# Shaping an antibody interface against TusB

Target, TusB from Buchnera aphidicola subsp. Baizongia pistaciae: MLHILMRSPFETNMVLLMNMLESVDDILMLQNSVVLALKNNVFLNKILSYSVSMYALKQDLCARGILDNISPNVNVIGYNRFVDLTVKHKQQMSW

Starting antibody Fv: VH: QVQLVQSGAEVKKPGASVKVSCKASGYSFTLSSTHWVRQAPGQGLEWMGRIILFEGITKYAPRLQDRVTMTRDTSTSTVYMELSSLRSEDTAVYYCARHLIINGEKYYYWGQGTTVTVSS VL: DVVMTQSPLSLPVTLGQPASISCKSSQSFQHSNNNYYVNWFQQRPGQSPRRLIYEGRPDGSGVPDRFSGSGSGTDFTLKISRVEAEDVGVYYCMQLVRSPYTFGQGTRLEIK

This is the structural model for those sequences.
């Protein structure tokens, strides 16, 4: 399943998200959710321990001025890879 | 370099318990999960469960959930699998396997295996 | 539980020739391109298993490009383009979509 995050982690049920993760799932961060990608974000290491791939849209990181502070364990992606993720997963959930 | 070193072979009687250790080295211990997989002699692989190392959250195979316990000790970077009420059918090689993210990529490493023999 | 069924269970192959191993799931994962949801493992004689195929491609841990995975619906395939002597062992498919995670029964590859 592809989990698409758009809101701040403080406005999202992160506990429910983590309880739903399976080993094959991917997480895509758009809009305000891209703050999860910051090195010192409290939820980042919890999610990484589930060994799921995390992706953040470069445009949204740049718009918020945080691109230089992103964890090396988050994949920064452009529009083409965003489309590839939506093709990879037919089932998607918005958070 | 990531390595997993398991405890040595064990011989047990039916009804006893066994606790197998799996010590991790290399990268951050808590940013990973550990799976346990066993292989009876001449048989295939059976997934037993996994532990998420950041918070110690476990998920067990339903047919083992009443007998298996997985724990971790972050101070020694070691994961434990304990199987109770042993039967002869539990004779197997027990593997730990570590699943982790390094620079955004998924990696999967196996321990060397621990032979557990259950005999009267 | 999702049952993973492999065929053949024994696969004698001539050195340098291609090999193909089939794996079929008892349940659909509700995706038209399900190759991303099945991993393949190799177990050489006397060794621990290792992951060969992750998301349809060779694992980044030094797995040769002659290994590839494909799949559609409930049917998944591991291909070896040219079998080498070090490929002797047992191959397992594994699904990671629904707990409990399950393996196929294994395919023993041997050089004839």
């Amino acid at each position: 399943m592809l989990h698409i995050l758009m809101r701040s982690p403080f406005e999202t049920n992160m506990v429910l998200l983590m309880n739903m993760l399976e080993s094959v799932d991917d997480i895509l961060m758009l809009q305000n959710s891209v703050v999860l990608a910051l090195k010192n974000n409290v939820f980042l290491n919890k999610i990484l321990s589930y060994s799921v791939s995390m992706y953040a849209l470069k445009q949204d990181l740049c718009a918020r001025g945080i691109l230089d502070n992103i964890s090396p364990n988050v994949n920064v992606i452009g529009y083409n890879r965003f489309v590839d993720l939506t093709v990879k997963h037919k089932q998607q959930m918005s958070w | 370099q990531v390595q997993l070193v398991q405890s040595g072979a064990e011989v047990k009687k039916p009804g006893a318990s066994v606790k197998v250790s799996c010590k991790a080295s290399g990268y951050s211990f808590t940013l990973s999960s550990t799976h346990w997989v066993r292989q009876a002699p001449g048989q295939g692989l059976e997934w037993m469960g996994r532990i998420i190392l950041f918070e110690g959250i476990t998920k067990y195979a339903p047919r083992l959930q009443d007998r298996v316990t997985m724990t971790r000790d972050t101070s020694t970077s070691t994961v434990y699998m304990e199987l109770s009420s042993l039967r002869s059918e539990d004779t197997a090689v027990y593997y730990c396997a570590r699943h982790l993210i390094i620079n955004g990529e998924k990696y999967y490493y196996w321990g060397q295996g621990t032979t557990v023999t259950v005999s009267s | 539980d999702v049952v993973m069924t492999q065929s053949p269970l024994s696969l004698p192959v001539t050195l340098g020739q291609p090999a193909s191993i089939s794996c079929k799931s008892s349940q659909s994962f509700q995706h038209s391109n399900n190759n991303y949801y099945v991993n393949w493992f190799q177990q050489r004689p006397g060794q621990s298993p290792r992951r060969l195929i992750y998301e349809g491609r060779p694992d980044g841990s030094g797995v040769p490009d002659r290994f590839s995975g494909s799949g559609s619906g409930t049917d998944f395939t591991l291909k070896i383009s040219r079998v080498e002597a070090e490929d002797v062992g047992v191959y397992y498919c594994m699904q990671l979509v629904r707990s409990p995670y399950t393996f196929g029964q294994g395919t023993r590859l041997e050089i004839k």

The heavy chain (HC) meets the TusB helix around Asn45 to Tyr50, the following loop, and Asn73 and Asn75. The light chain (LC) covers target residues Glu22 to Val24 and Lys88 to Lys90. Antibody residues carry HC or LC and are numbered sequentially along each chain; unlabelled residues belong to TusB. All structures and outcomes here are computed predictions, not laboratory measurements.

Each variant is made from, and compared with, the current lead, initially the starting antibody.

## Variant 1

LC Tyr36Asp and LC Tyr101Arg leave predicted binding about the same, so the lead stays. LC Asp36 only grazes Lys88, where the tyrosine packed. LC Arg101 keeps a hydrogen bond to Ser23 but loses the one to Glu22, which also loses its salt bridge with HC Lys59. New contacts elsewhere may compensate.

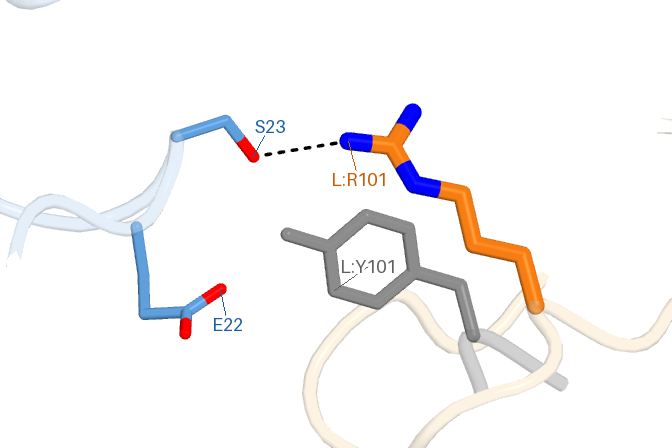
LC Tyr101Arg beside Glu22 and Ser23, with the old side chain gray, the new one orange and target residues blue. Each close-up shows one of several predicted models, with close polar atoms joined by dashes; the text follows the consensus of the predictions, so the two can differ.

## Variant 2

HC Ser33Ile with LC His31Ala gives a far poorer predicted binder and is dropped. HC Ile33 presses against Tyr50 and Ser51, while LC Ala31 gives up packing on Lys90. HC Phe54 loses Asn45 and HC Ile101 loses Leu48, so the added bulk may shift neighboring loops, although either substitution could be responsible.

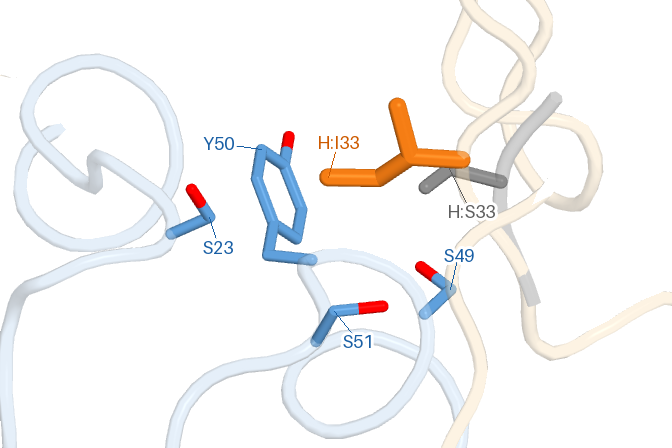
HC Ser33Ile with target Ser49, Tyr50 and Ser51.

## Variant 3

With LC Ser32Gly and LC Asn35Tyr, the modelled interface improves, and this becomes the current lead. LC Ser32 only brushed Lys90, whereas the glycine forms a backbone-to-backbone hydrogen bond with Lys88, perhaps helped by its flexibility. LC Tyr35 rests against Val87 and Lys88, where asparagine had no stable contact.

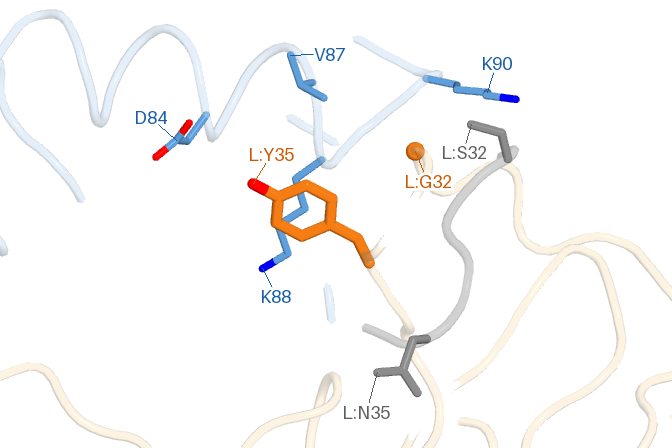
LC Ser32Gly and LC Asn35Tyr near Val87, Lys88 and Lys90, with the old binder laid onto the new pose.

## Variant 4

HC His99Tyr and LC His31Asp make a poorer predicted binder, and neither is kept. HC Tyr99 retains its backbone hydrogen bond to Ser51 but loses histidine's packing there, suggesting that the larger ring fits less well. LC Asp31, like the histidine in the lead, hardly reaches Lys90.

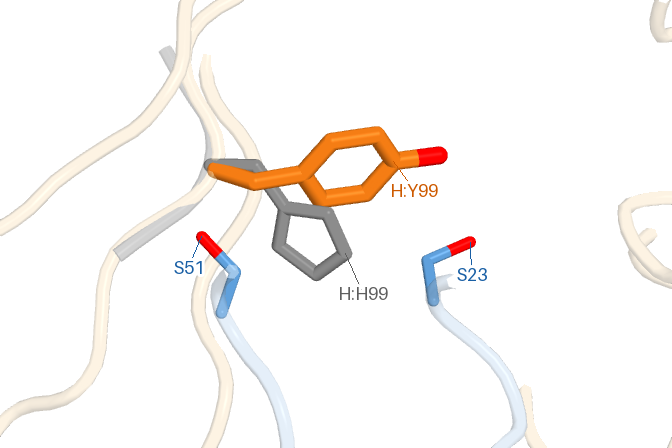
HC His99Tyr beside target Ser23 and Ser51.

## Variant 5

After HC Arg50Met and LC Tyr37Ser, the modelled interface deteriorates, and the lead stands. LC Tyr37 packed against Val24 and His89 and hydrogen-bonded to His89; serine seems too short for either job. HC Met50 also loses arginine's faint contact with Tyr50.

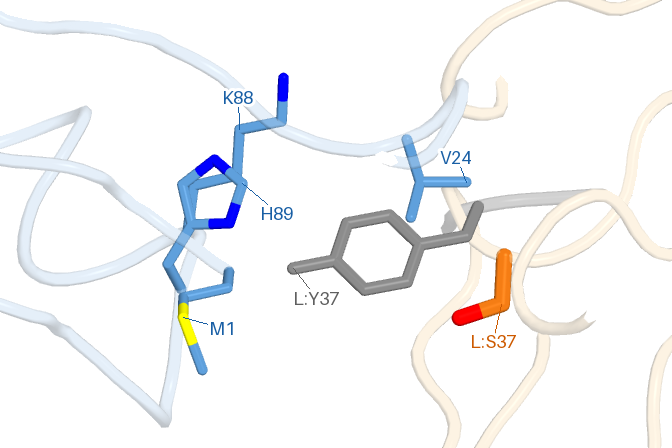
LC Tyr37Ser with target Val24, Lys88 and His89.

## Variant 6

Combining HC Lys106His with LC Glu55Met yields a poorer predicted binder, which is set aside. HC His106 hydrogen-bonds to Ser53, replacing lysine's bond to the Ser23 backbone and its packing on Val52. LC Met55 lies against Val24 but, being uncharged, cannot keep the salt bridge to Lys88. The new contacts apparently fail to repay those lost.

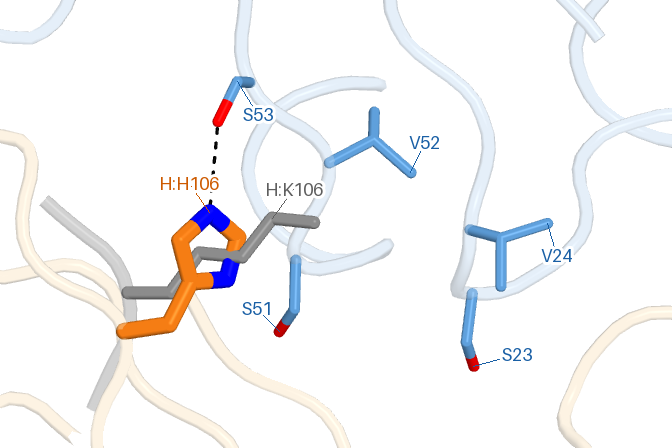
HC Lys106His among target Ser23, Val52 and Ser53.

## Variant 7

HC Phe54Lys and HC Gly104Lys cause the modelled interface to deteriorate and are discarded. HC Lys104 gains packing from Asn73 to Asn75, but HC Lys54 loses the ring's contact with Lys46. The salt bridge from HC Glu55 to Lys46 also disappears, possibly because a new positive charge sits nearby.

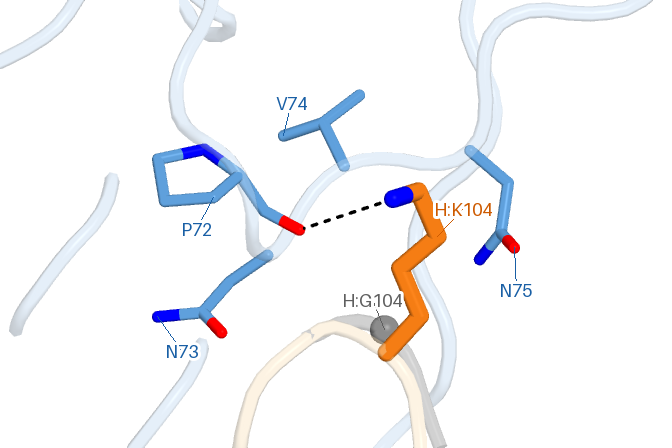
HC Gly104Lys alongside target Pro72 to Asn75.

## Variant 8

With HC Leu31Gln and LC Tyr35Asp, predicted binding is essentially unchanged, and the lead remains. HC Gln31 preserves packing on Asn45 and adds a hydrogen bond to it, while LC Asp35 lets go of Val87 and Lys88. Either these effects cancel, or the tyrosine's packing matters little.

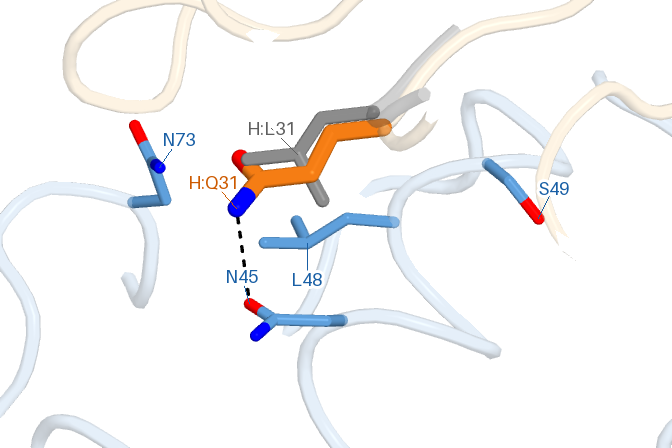
HC Leu31Gln near target Asn45, Leu48 and Ser49.

## Variant 9

HC Phe54His plus HC Glu55Tyr produces a far poorer predicted binder and is not carried forward. HC His54 only skims Asn45 and Lys46, where phenylalanine packed. HC Tyr55 still lies against Lys46 but replaces the salt bridge with a hydrogen bond. This helix seems to prefer a nonpolar ring beside a negative charge.

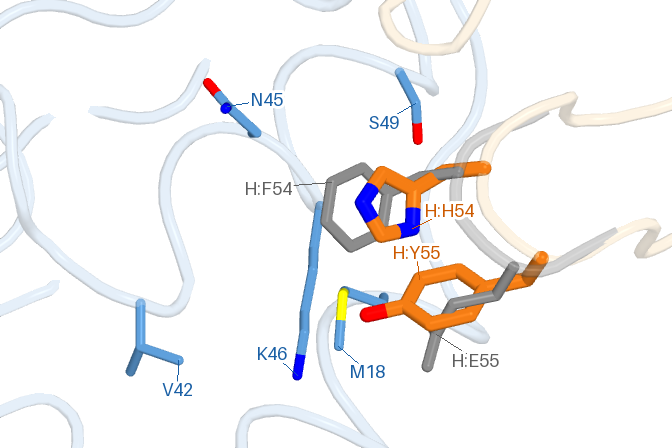
HC Phe54His and HC Glu55Tyr with target Asn45, Lys46 and Ser49.

## Variant 10

HC Ser33Thr and HC His99Thr give a better predicted binder, which becomes the current lead. HC Thr33 keeps the backbone pairing with Ser49 and trades a hydrogen bond to Ser51 for one to the Ser49 backbone. HC Thr99 keeps its backbone bond to Ser51 and replaces ring packing with a side-chain hydrogen bond. Compact hydroxyl groups plausibly suit this serine-rich patch.

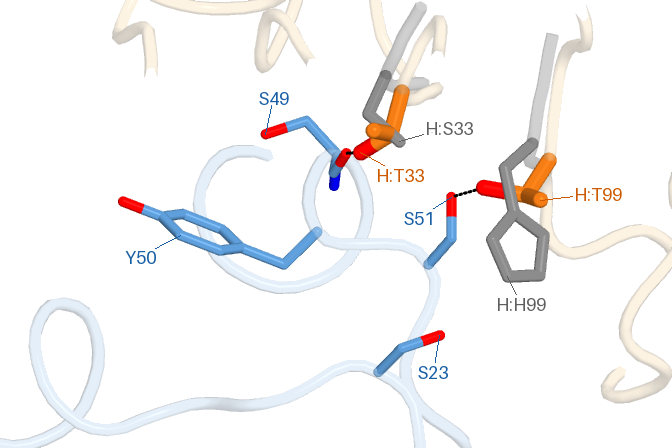
HC Ser33Thr and HC His99Thr around target Ser49, Tyr50 and Ser51.

## Variant 11

Under HC Phe54Glu and HC Asn103Ile, the modelled interface deteriorates sharply, so both are dropped. HC Glu54 loses the packing on Asn45 and Lys46 and forms no salt bridge, despite its complementary charge. HC Ile103 retains the backbone hydrogen bond to Asn73, making the missing ring the likelier cause.

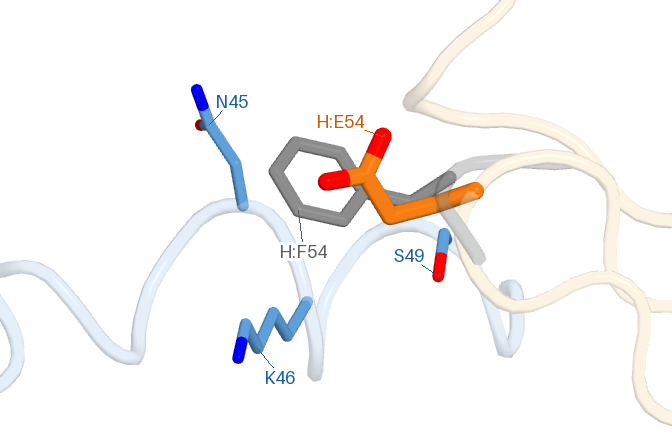
HC Phe54Glu beside target Asn45, Lys46 and Ser49.

## Variant 12

HC Thr99His and HC Ile101Asn make a poorer predicted binder, leaving the lead in place. Restoring histidine removes threonine's side-chain bond to Ser51. HC Asn101 hydrogen-bonds to Ser53 and the Val52 backbone but abandons packing on Leu48, Ser51 and Asn73. The loop also loses its backbone bonds to Pro72, Asn73 and Asn75, suggesting that nonpolar packing helps position it.

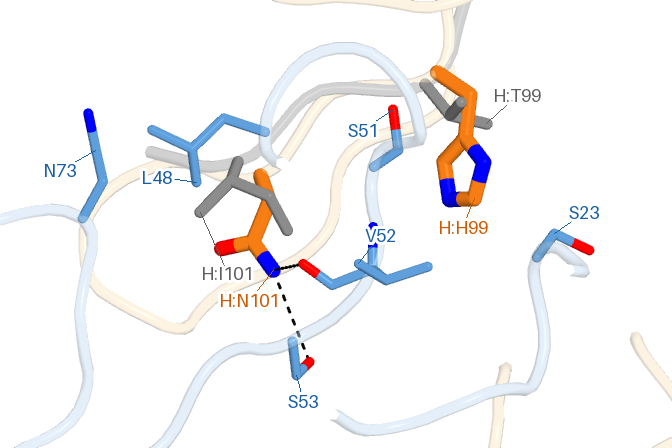
HC Thr99His and HC Ile101Asn near target Leu48, Ser51, Ser53 and Asn73.

## Variant 13

HC Ile101Val with LC Leu96Glu holds predicted binding roughly level and is not adopted. The shorter HC Val101 packs only on Ser51, and LC Glu96 stays against Ser23 but loses the backbone pairing with Val24. The contacts do not clearly explain why these losses cost so little.

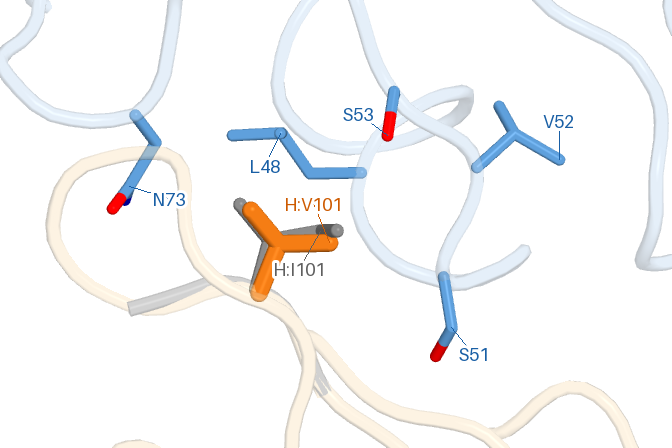
HC Ile101Val with target Leu48, Ser51 and Asn73.

## Variant 14

With HC Ile52Ala and LC His31Gln, the modelled interface improves slightly, giving a new lead. HC Ala52 keeps contact with Tyr50 but releases Ser49. HC Arg50 now packs against Tyr50, and the HC Thr33 backbone bonds to Ser51, perhaps because alanine leaves more room. LC Gln31, like histidine, only brushes Lys90.

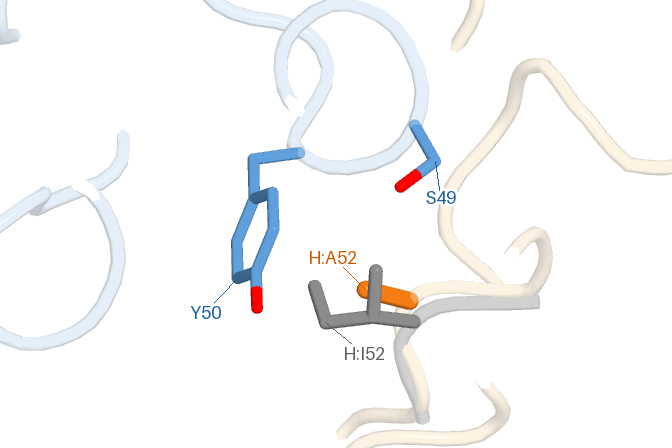
HC Ile52Ala beside target Ser49 and Tyr50.

## What TusB wants from a binder

Variant 14 is the best overall and a far better predicted binder than the start. It carries HC Ser33Thr, HC Ile52Ala, HC His99Thr, LC His31Gln, LC Ser32Gly and LC Asn35Tyr.

Final sequence: VH: QVQLVQSGAEVKKPGASVKVSCKASGYSFTLSTTHWVRQAPGQGLEWMGRIALFEGITKYAPRLQDRVTMTRDTSTSTVYMELSSLRSEDTAVYYCARTLIINGEKYYYWGQGTTVTVSS VL: DVVMTQSPLSLPVTLGQPASISCKSSQSFQQGNNYYYVNWFQQRPGQSPRRLIYEGRPDGSGVPDRFSGSGSGTDFTLKISRVEAEDVGVYYCMQLVRSPYTFGQGTRLEIK

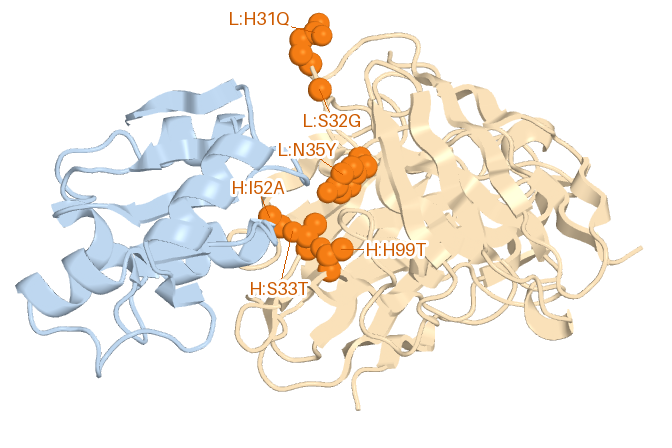
The final complex, with TusB pale blue, the antibody pale orange and side chains that differ from the start as orange spheres.

Because substitutions come in pairs, preferences at single positions are inferences. Against Asn45 and Lys46, the predictions favor a nonpolar ring and an acid, HC Phe54 and HC Glu55. Around Ser49 to Ser51, they favor compact hydrogen-bonding residues, HC Thr33 and HC Thr99, with nonpolar isoleucine or valine at HC 101 and, more tentatively, a small residue at HC 52. In the light chain, they favor LC Tyr37 against Val24 and His89, with the LC Glu55 charge and LC Gly32 near Lys88.

The predictions argue against charged or polar replacements for HC Phe54, bulky residues at HC 33 or HC 99, shortening LC Tyr37, and giving up the salt bridges to Lys46 and Lys88.